A minibinder for a bacterial VOC domain-containing protein

The starting design is a 93-residue minibinder that lays its β-strands against the helices of a bacterial VOC domain-containing protein.

Target sequence: MEASLSFVHHLGVFASDFEASERFYTAALEPLGISAGYRADGVAEYWHPKRDTPSLSLERAEKVTAATRGMHIAFTAGSRDAVDAFHVAAVAAGGTSRHAPRSWSEYRAYCSFVSDPDGNNIEAVHKEIP

Starting binder sequence: GKEEDEVVLEEINSGYDLDDEDELDEAKRDKYKKLAEKAAKELGLEDDDSISKVSVLDTNDRYWFIYRDKNDDYIKAIIVSKKDGSAKKYFRN

In silico complex, binder last:
Amino acid sequence: MEASLSFVHHLGVFASDFEASERFYTAALEPLGISAGYRADGVAEYWHPKRDTPSLSLERAEKVTAATRGMHIAFTAGSRDAVDAFHVAAVAAGGTSRHAPRSWSEYRAYCSFVSDPDGNNIEAVHKEIP
Amino acid sequence: GKEEDEVVLEEINSGYDLDDEDELDEAKRDKYKKLAEKAAKELGLEDDDSISKVSVLDTNDRYWFIYRDKNDDYIKAIIVSKKDGSAKKYFRN
Repeated sequence: MEASLSFVHHLGVFASDFEASERFYTAALEPLGISAGYRADGVAEYWHPKRDTPSLSLERAEKVTAATRGMHIAFTAGSRDAVDAFHVAAVAAGGTSRHAPRSWSEYRAYCSFVSDPDGNNIEAVHKEIP
Repeated sequence: GKEEDEVVLEEINSGYDLDDEDELDEAKRDKYKKLAEKAAKELGLEDDDSISKVSVLDTNDRYWFIYRDKNDDYIKAIIVSKKDGSAKKYFRN
């Protein structure tokens, strides 16, 4: 019997420039195995196609002041390679590097951080088991 | 003729769990090695003696070839599109 339920069922992010944010999230999440499973005008939803994981909903904000800001999300990466690929893809798709990939020994993790088009802090994290 | 293996792929990791669908065997290693070598040649990349590890992420849309030195530090990535076969390169800063 599978016992785990994710603490978070889904996340909603509201973008001031939906098209820019769609390009960013589509590219950044791809190396993490997360794909757009649903697309419509002003809405995109992302999930892992083969695993029962939380989803990310990206929606056009009704106005600039309603866009999501000050948010920090860390996406799980399966390897250091996936963290590196996330950073490359995110920056190439309009993100701004906050921190290049490296180890954080205090967290026993390999992480990188990129700002999305609205300035939210988007992380890929690979927890390293001893 | 069959090409000699010259690039060692040590580990294949992705955002996916590799439990059921992506078994890494000799045939799959050879495929990825040839793709990486072909892409590097098309991009005009020369041998780099600092490289000690090459890994692949085989995702829905692309192959990511990640190159690292002996200290496990990232050097570069070569990306091959599954849609049209085009290759791109990205270097560390």

The binder's W64 rests against target P31, A85 and A89, with L57, I66, Y74 and Y90 touching the surrounding surface. Binder T59 and R62 engage target E30, while S55 and R68 reach target D81. All structures and binding changes here are computed, not measured. Substitutions always refer to the binder, and each design is compared with the baseline, the best design so far, which changes only when one improves on it.

What does W64K do? It is predicted to be deleterious. The strand 3 tryptophan covers target P31, A85 and A89 and hydrogen bonds to E30, whereas the lysine design has no reliable placement. A flexible, charged chain is probably a poor cover for this nonpolar patch.

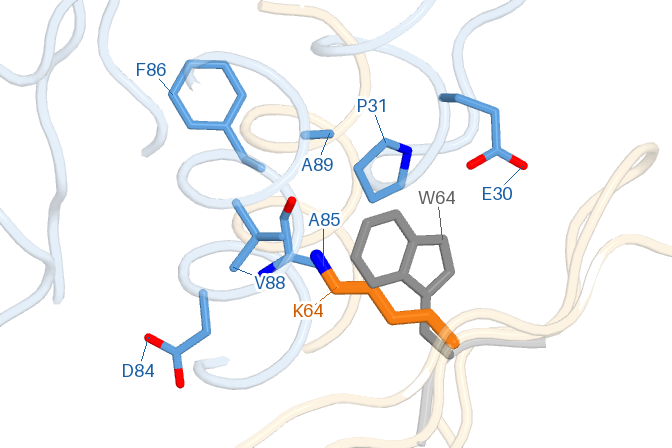
W64K near target E30, P31, A85 and A89, with the old side chain gray, the new one orange and target residues blue, as in all close-ups. Dashes in these pictures mark polar contacts in a single prediction; some don't hold up in repeat predictions, and the text doesn't count them.

How does G15T/E37A fare? The modelled interface improves, and this becomes the baseline. Loop residue G15 only grazes the target, but threonine meets target S79 and hydrogen bonds to D81. The pose shifts, bringing binder L57 against target P31 and loosening T59's contact with E30. Position 37, in helix 1, makes no lasting contact either way, so threonine is the likelier contributor, though it is not tested alone.

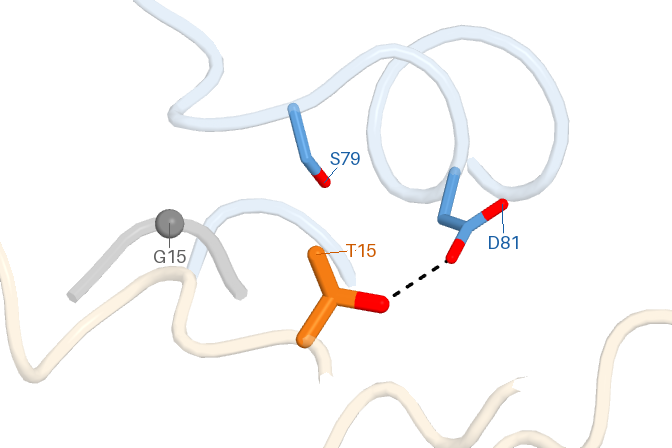
G15T beside target S79 and D81.

What follows from W64V? Predicted binding is much weaker, and the pose becomes uncertain. Valine is nonpolar but probably too short to span target P31, A85 and A89, and its side chain cannot hydrogen bond to E30. Hydrophobicity alone appears insufficient here.

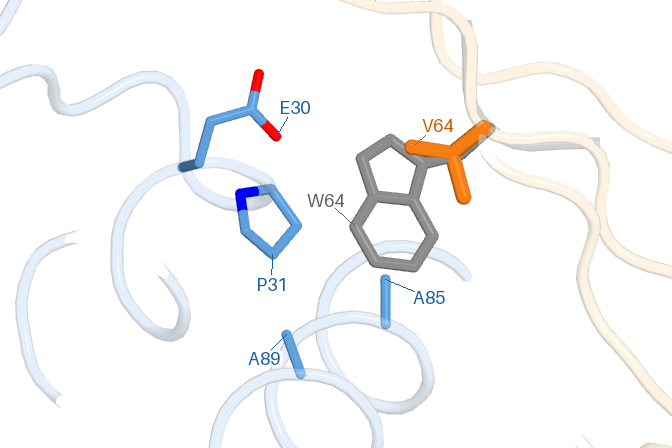
W64V with target E30, P31, A85 and A89.

What about I12N/T59Y? The pair is computed to be strongly unfavorable, with no dependable pose. Loop residue T59 hydrogen bonds to target E30 and touches P31, where tyrosine may be too bulky. I12 has no persistent target contact, but asparagine could unsettle strand 1.

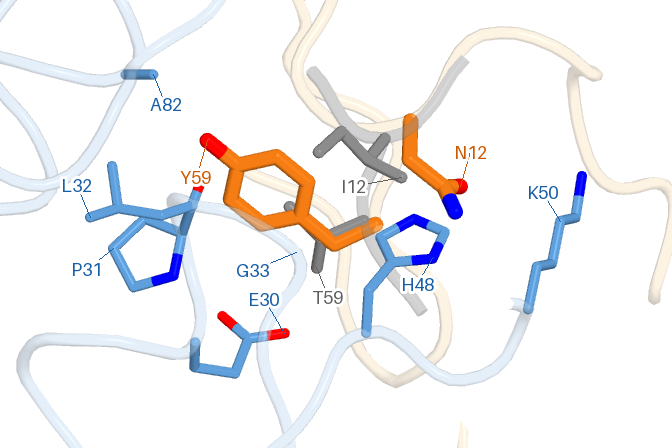
T59Y and I12N, with target residues including E30, P31 and L32.

How does R68V/Y90N compare? Predicted affinity is far lower, and the binder has no clear placement. Valine cannot reproduce the salt bridges from R68, on strand 3, to target D81 and D84. Asparagine removes the strand 5 ring lying against target V88 and A92. Either loss could explain the result.

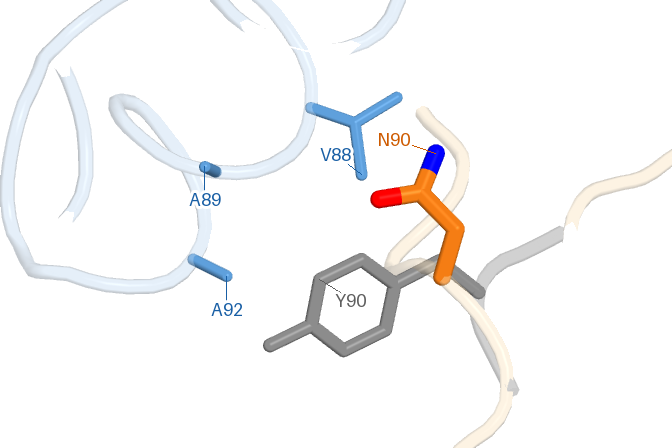
Y90N near target V88, A89 and A92.

What happens with I12V/L57I/R62A/Y90Q? The modelled interface deteriorates sharply, leaving the pose in doubt. Alanine gives up R62's salt bridge to target E30, and glutamine replaces the ring at V88 with a polar group. Isoleucine reshapes the strand 2 side chain that fits against target P31, D81 and A82, while position 12 lies off the interface. No single cause can be separated out.

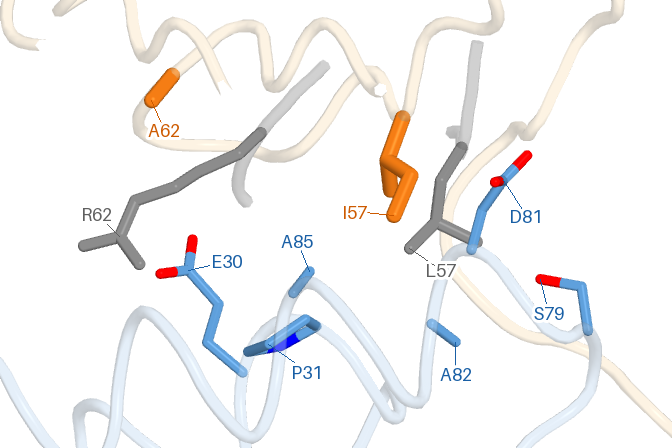
L57I and R62A near target E30, P31, D81 and A82.

What is the effect of I12D/W64I? It is predicted to be highly deleterious, and no trustworthy pose emerges. Like valine, isoleucine probably covers too little of target P31, A85 and A89. Aspartate, which tends to suit strands poorly, may add a folding cost at position 12.

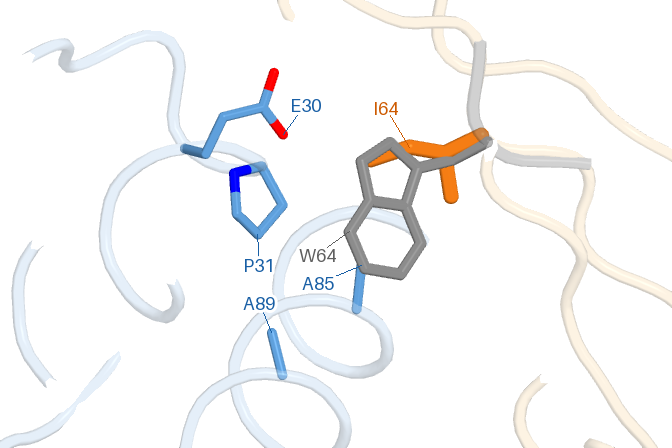
W64I against target E30, P31, A85 and A89.

Where does I66F lead? Predicted binding is much stronger, making this the baseline. Isoleucine on strand 3 reaches only target D81, whereas phenylalanine extends across D81, D84 and A85, apparently filling spare room along the helix. Binder N13 gains hydrogen bonds to the backbone of target E30 and P31, and the N60 backbone bonds to E30. The gain comes despite losing W64's hydrogen bond to E30 and some packing by binder T59 and R62.

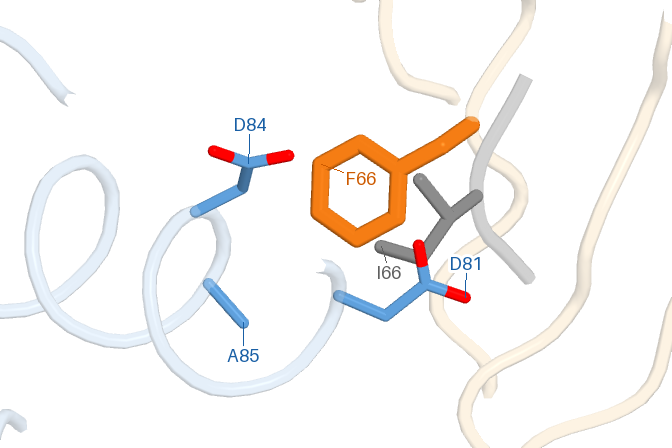
I66F beside target D81, D84 and A85.

Does N93Q change anything? It is predicted to be neutral, so the baseline stays. Neither amide at the binder's C-terminus holds a target contact. Binder W64 gains contact with target P31 while N13 loses its bond to that residue's backbone, with little net effect.

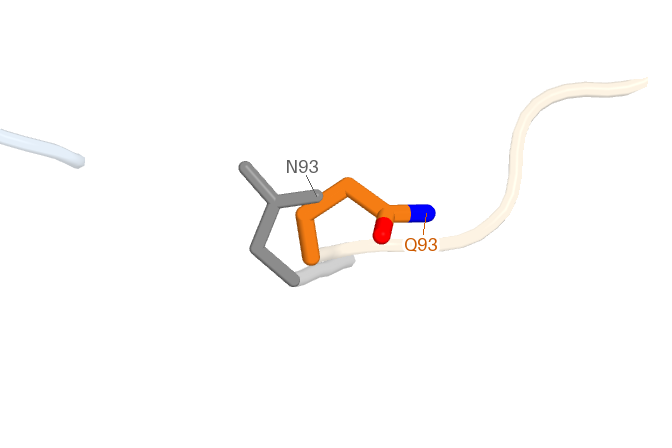
N93Q, with no target residue close enough to be drawn.

And R92V? Predicted affinity is much lower, and the placement becomes unreliable. This loop arginine hydrogen bonds to the backbone of target P101, which valine's side chain cannot do. Losing length and positive charge near an acidic target surface may also matter.

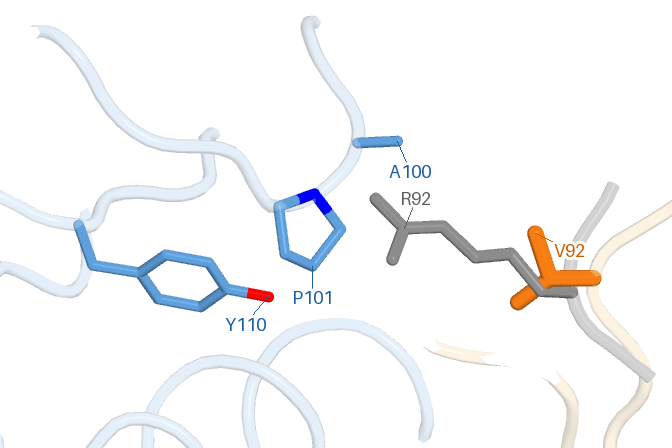
R92V near target A100, P101 and Y110.

What does Y90M do? The modelled interface deteriorates. Both side chains touch target V88, so the contact partners do not explain the difference. A flat, rigid ring may fit there better than a flexible chain.

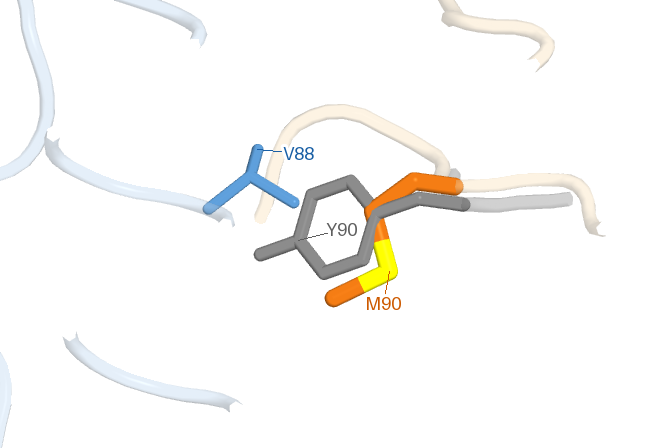
Y90M beside target V88.

How does V8Y/V56Y/W64I/R68N turn out? It is computed to be very unfavorable, and the binder adopts a different pose. Asparagine loses R68's salt bridges to target D81 and D84. Isoleucine only skims target H87 and V88, where tryptophan lies firmly against A85, V88 and A89. Binder Y8 brushes target H99, R102 and W104, and Y56 finds no lasting partner, so the added rings seem to offer little compensation.

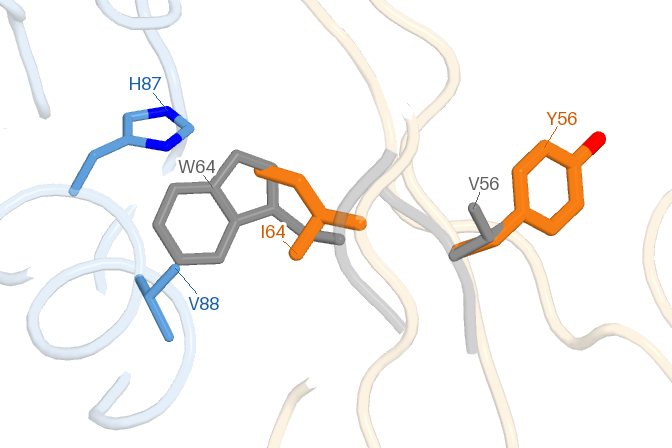
W64I and V56Y, with target H87 and V88.

What comes of E21D/K76V/Y90F/R92K? The combination is predicted to be beneficial and becomes the baseline. Phenylalanine keeps a ring on target V88, suggesting that tyrosine's hydroxyl is dispensable. Lysine retains the positive charge but only grazes target P101, and positions 21 and 76 stay off the interface. Binder N13 loses its bonds to the E30 and P31 backbone, and T15 leaves S79. These contacts do not explain the gain, and no one substitution can be credited.

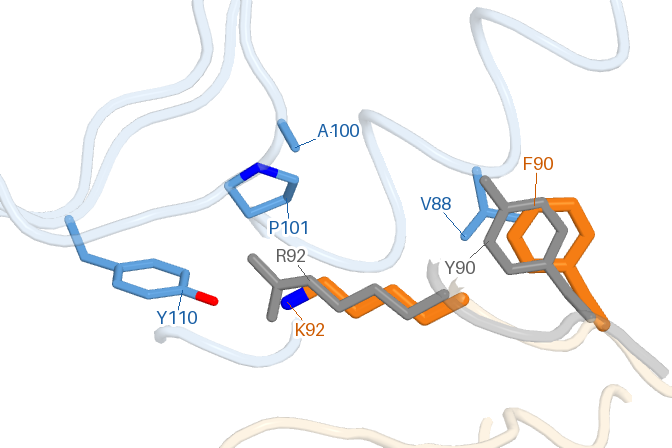
R92K and Y90F near target V88, A100, P101 and Y110.

How does N13D/T15G/W64I/V80L perform? Predicted binding is far weaker, in an altered pose. In the baseline, N13 touches target S79 and hydrogen bonds to D81, while T15 touches L32 and bonds through its backbone to H48. Aspartate instead meets target S97 and A100, and glycine holds no contact. Isoleucine again gives up tryptophan's coverage of the helix, and binder position 80 stays away from the target. Several losses probably combine.

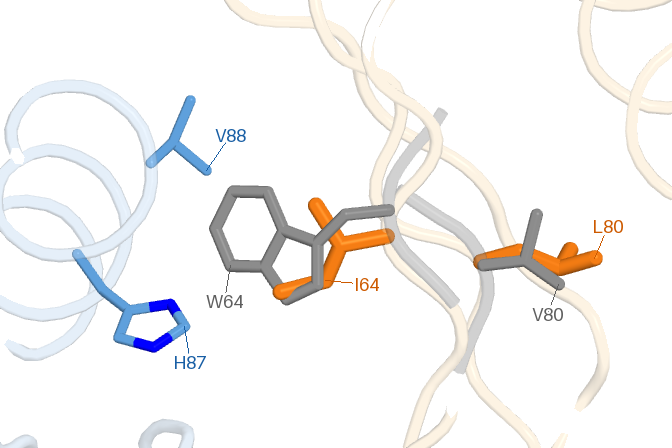
W64I and V80L, with target H87 and V88.

What about F90M? Predicted affinity is lower, although methionine still meets target V88 and binder W64 gains contact with P31. Methionine now trails both tyrosine and phenylalanine, supporting a preference for an aromatic ring here.

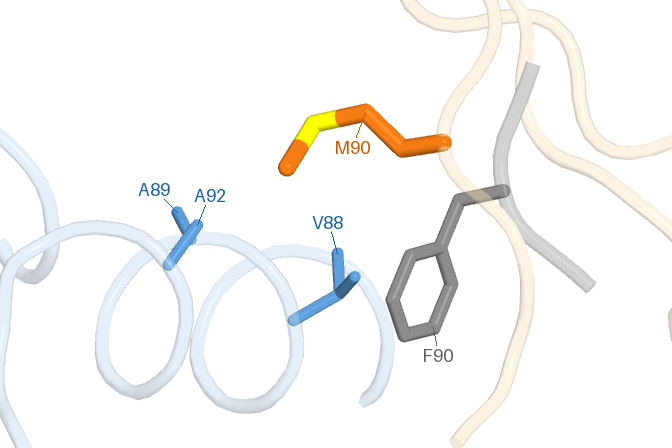
F90M near target V88, A89 and A92.

What does S55E/R68Q/I79L/F90T bring? The modelled interface deteriorates severely, with no credible pose. Glutamate replaces a strand 2 hydrogen bond to target D81 with a like charge, and glutamine removes the salt bridges to D81 and D84, so repulsion is plausible. Threonine also takes the ring away from target V88, which binder I79 only brushes.

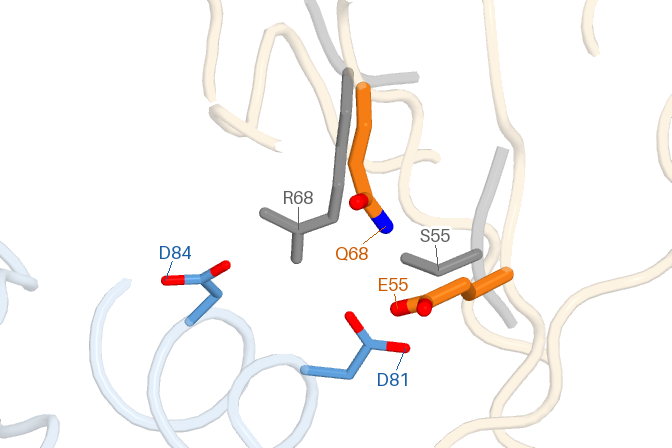
R68Q and S55E beside target D81 and D84.

How does S50K/K92R compare? It is predicted to be neutral and is not kept. Arginine restores the hydrogen bond to the target P101 backbone, while loop position 50 makes no sustained contact. Since lysine and arginine both serve at 92 and valine does not, a long, positive side chain may matter more than that bond.

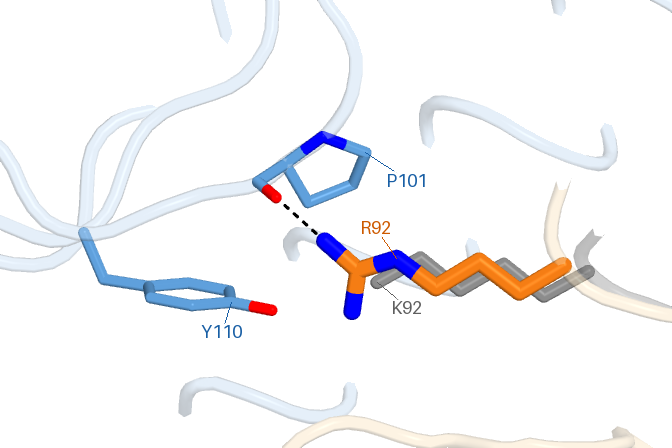
K92R near target P101 and Y110.

What happens with N13D/F90M? Predicted binding is much weaker. Methionine still touches target V88, but aspartate on strand 1 loses asparagine's contacts with S79 and D81. The binder's N60 backbone also releases target E30, although R62 and W64 gain some packing. The drop exceeds that of F90M alone, implicating N13D, probably through repulsion from D81.

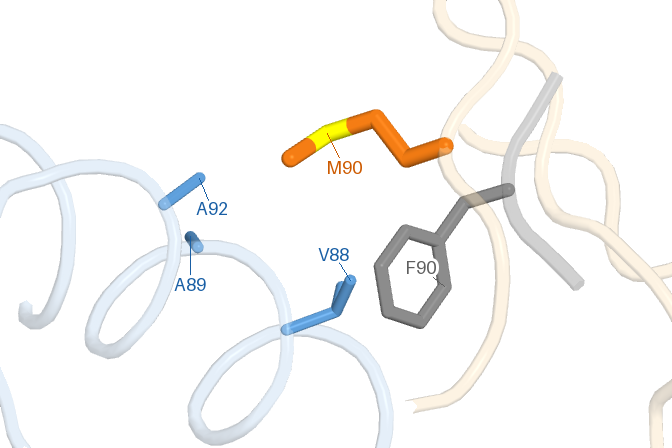
F90M with target V88, A89 and A92.

What is the result of L57F/T59E/D72F/I79V? The set is computed to be strongly unfavorable, and its pose is unresolved. Glutamate puts a negative charge where T59 hydrogen bonds to target E30, and phenylalanine may crowd leucine's place against D81 and A82. Binder D72 and I79 only skim target R80 and V88, respectively. The individual effects remain unknown.

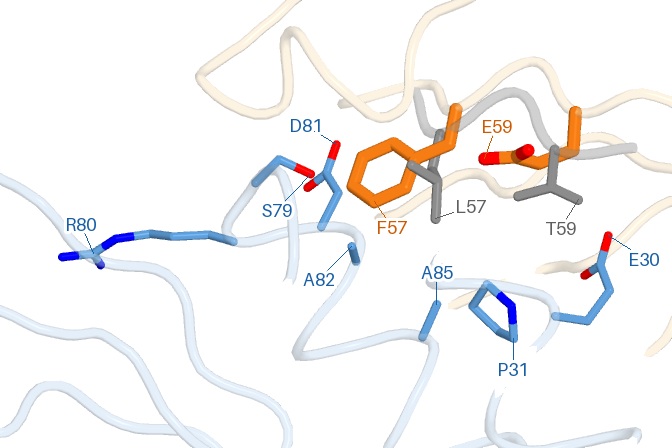
L57F and T59E near target E30, P31, D81 and A82.

The best design overall carries G15T/E21D/E37A/I66F/K76V/Y90F/R92K. Its predicted binding is much stronger than the starting design's, and its interface is modelled with confidence.

Final binder sequence: GKEEDEVVLEEINSTYDLDDDDELDEAKRDKYKKLAAKAAKELGLEDDDSISKVSVLDTNDRYWFFYRDKNDDYIVAIIVSKKDGSAKKFFKN

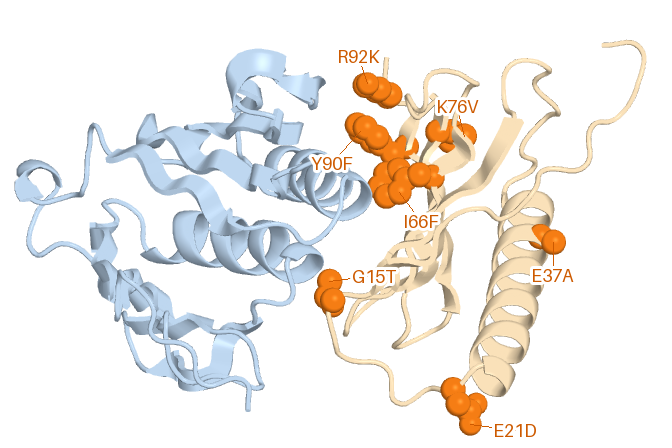
The final complex, with the target pale blue, the binder pale orange and side chains that differ from the start as orange spheres.

For this target, the predictions favor broad aromatic side chains along the helix from D81 to A89: tryptophan at binder position 64 over A85, V88 and A89, phenylalanine at 66 over D81, D84 and A85, and an aromatic ring at 90 against V88. Single substitutions support all of these, and they also support keeping a long, positive side chain at 92, near target P101.

Around that core, the favored designs meet the target's acids with positive charges or hydrogen bond donors: binder R68 for D81 and D84, N13 and S55 for D81, and R62 and T59 for E30, with L57 fitted against D81 and A82. That evidence is less direct, because these positions change only in combinations. The predictions argue against smaller or charged replacements for W64, methionine at 90, valine at 92, removal of the R68 salt bridges, and new negative charges facing target D81 or E30.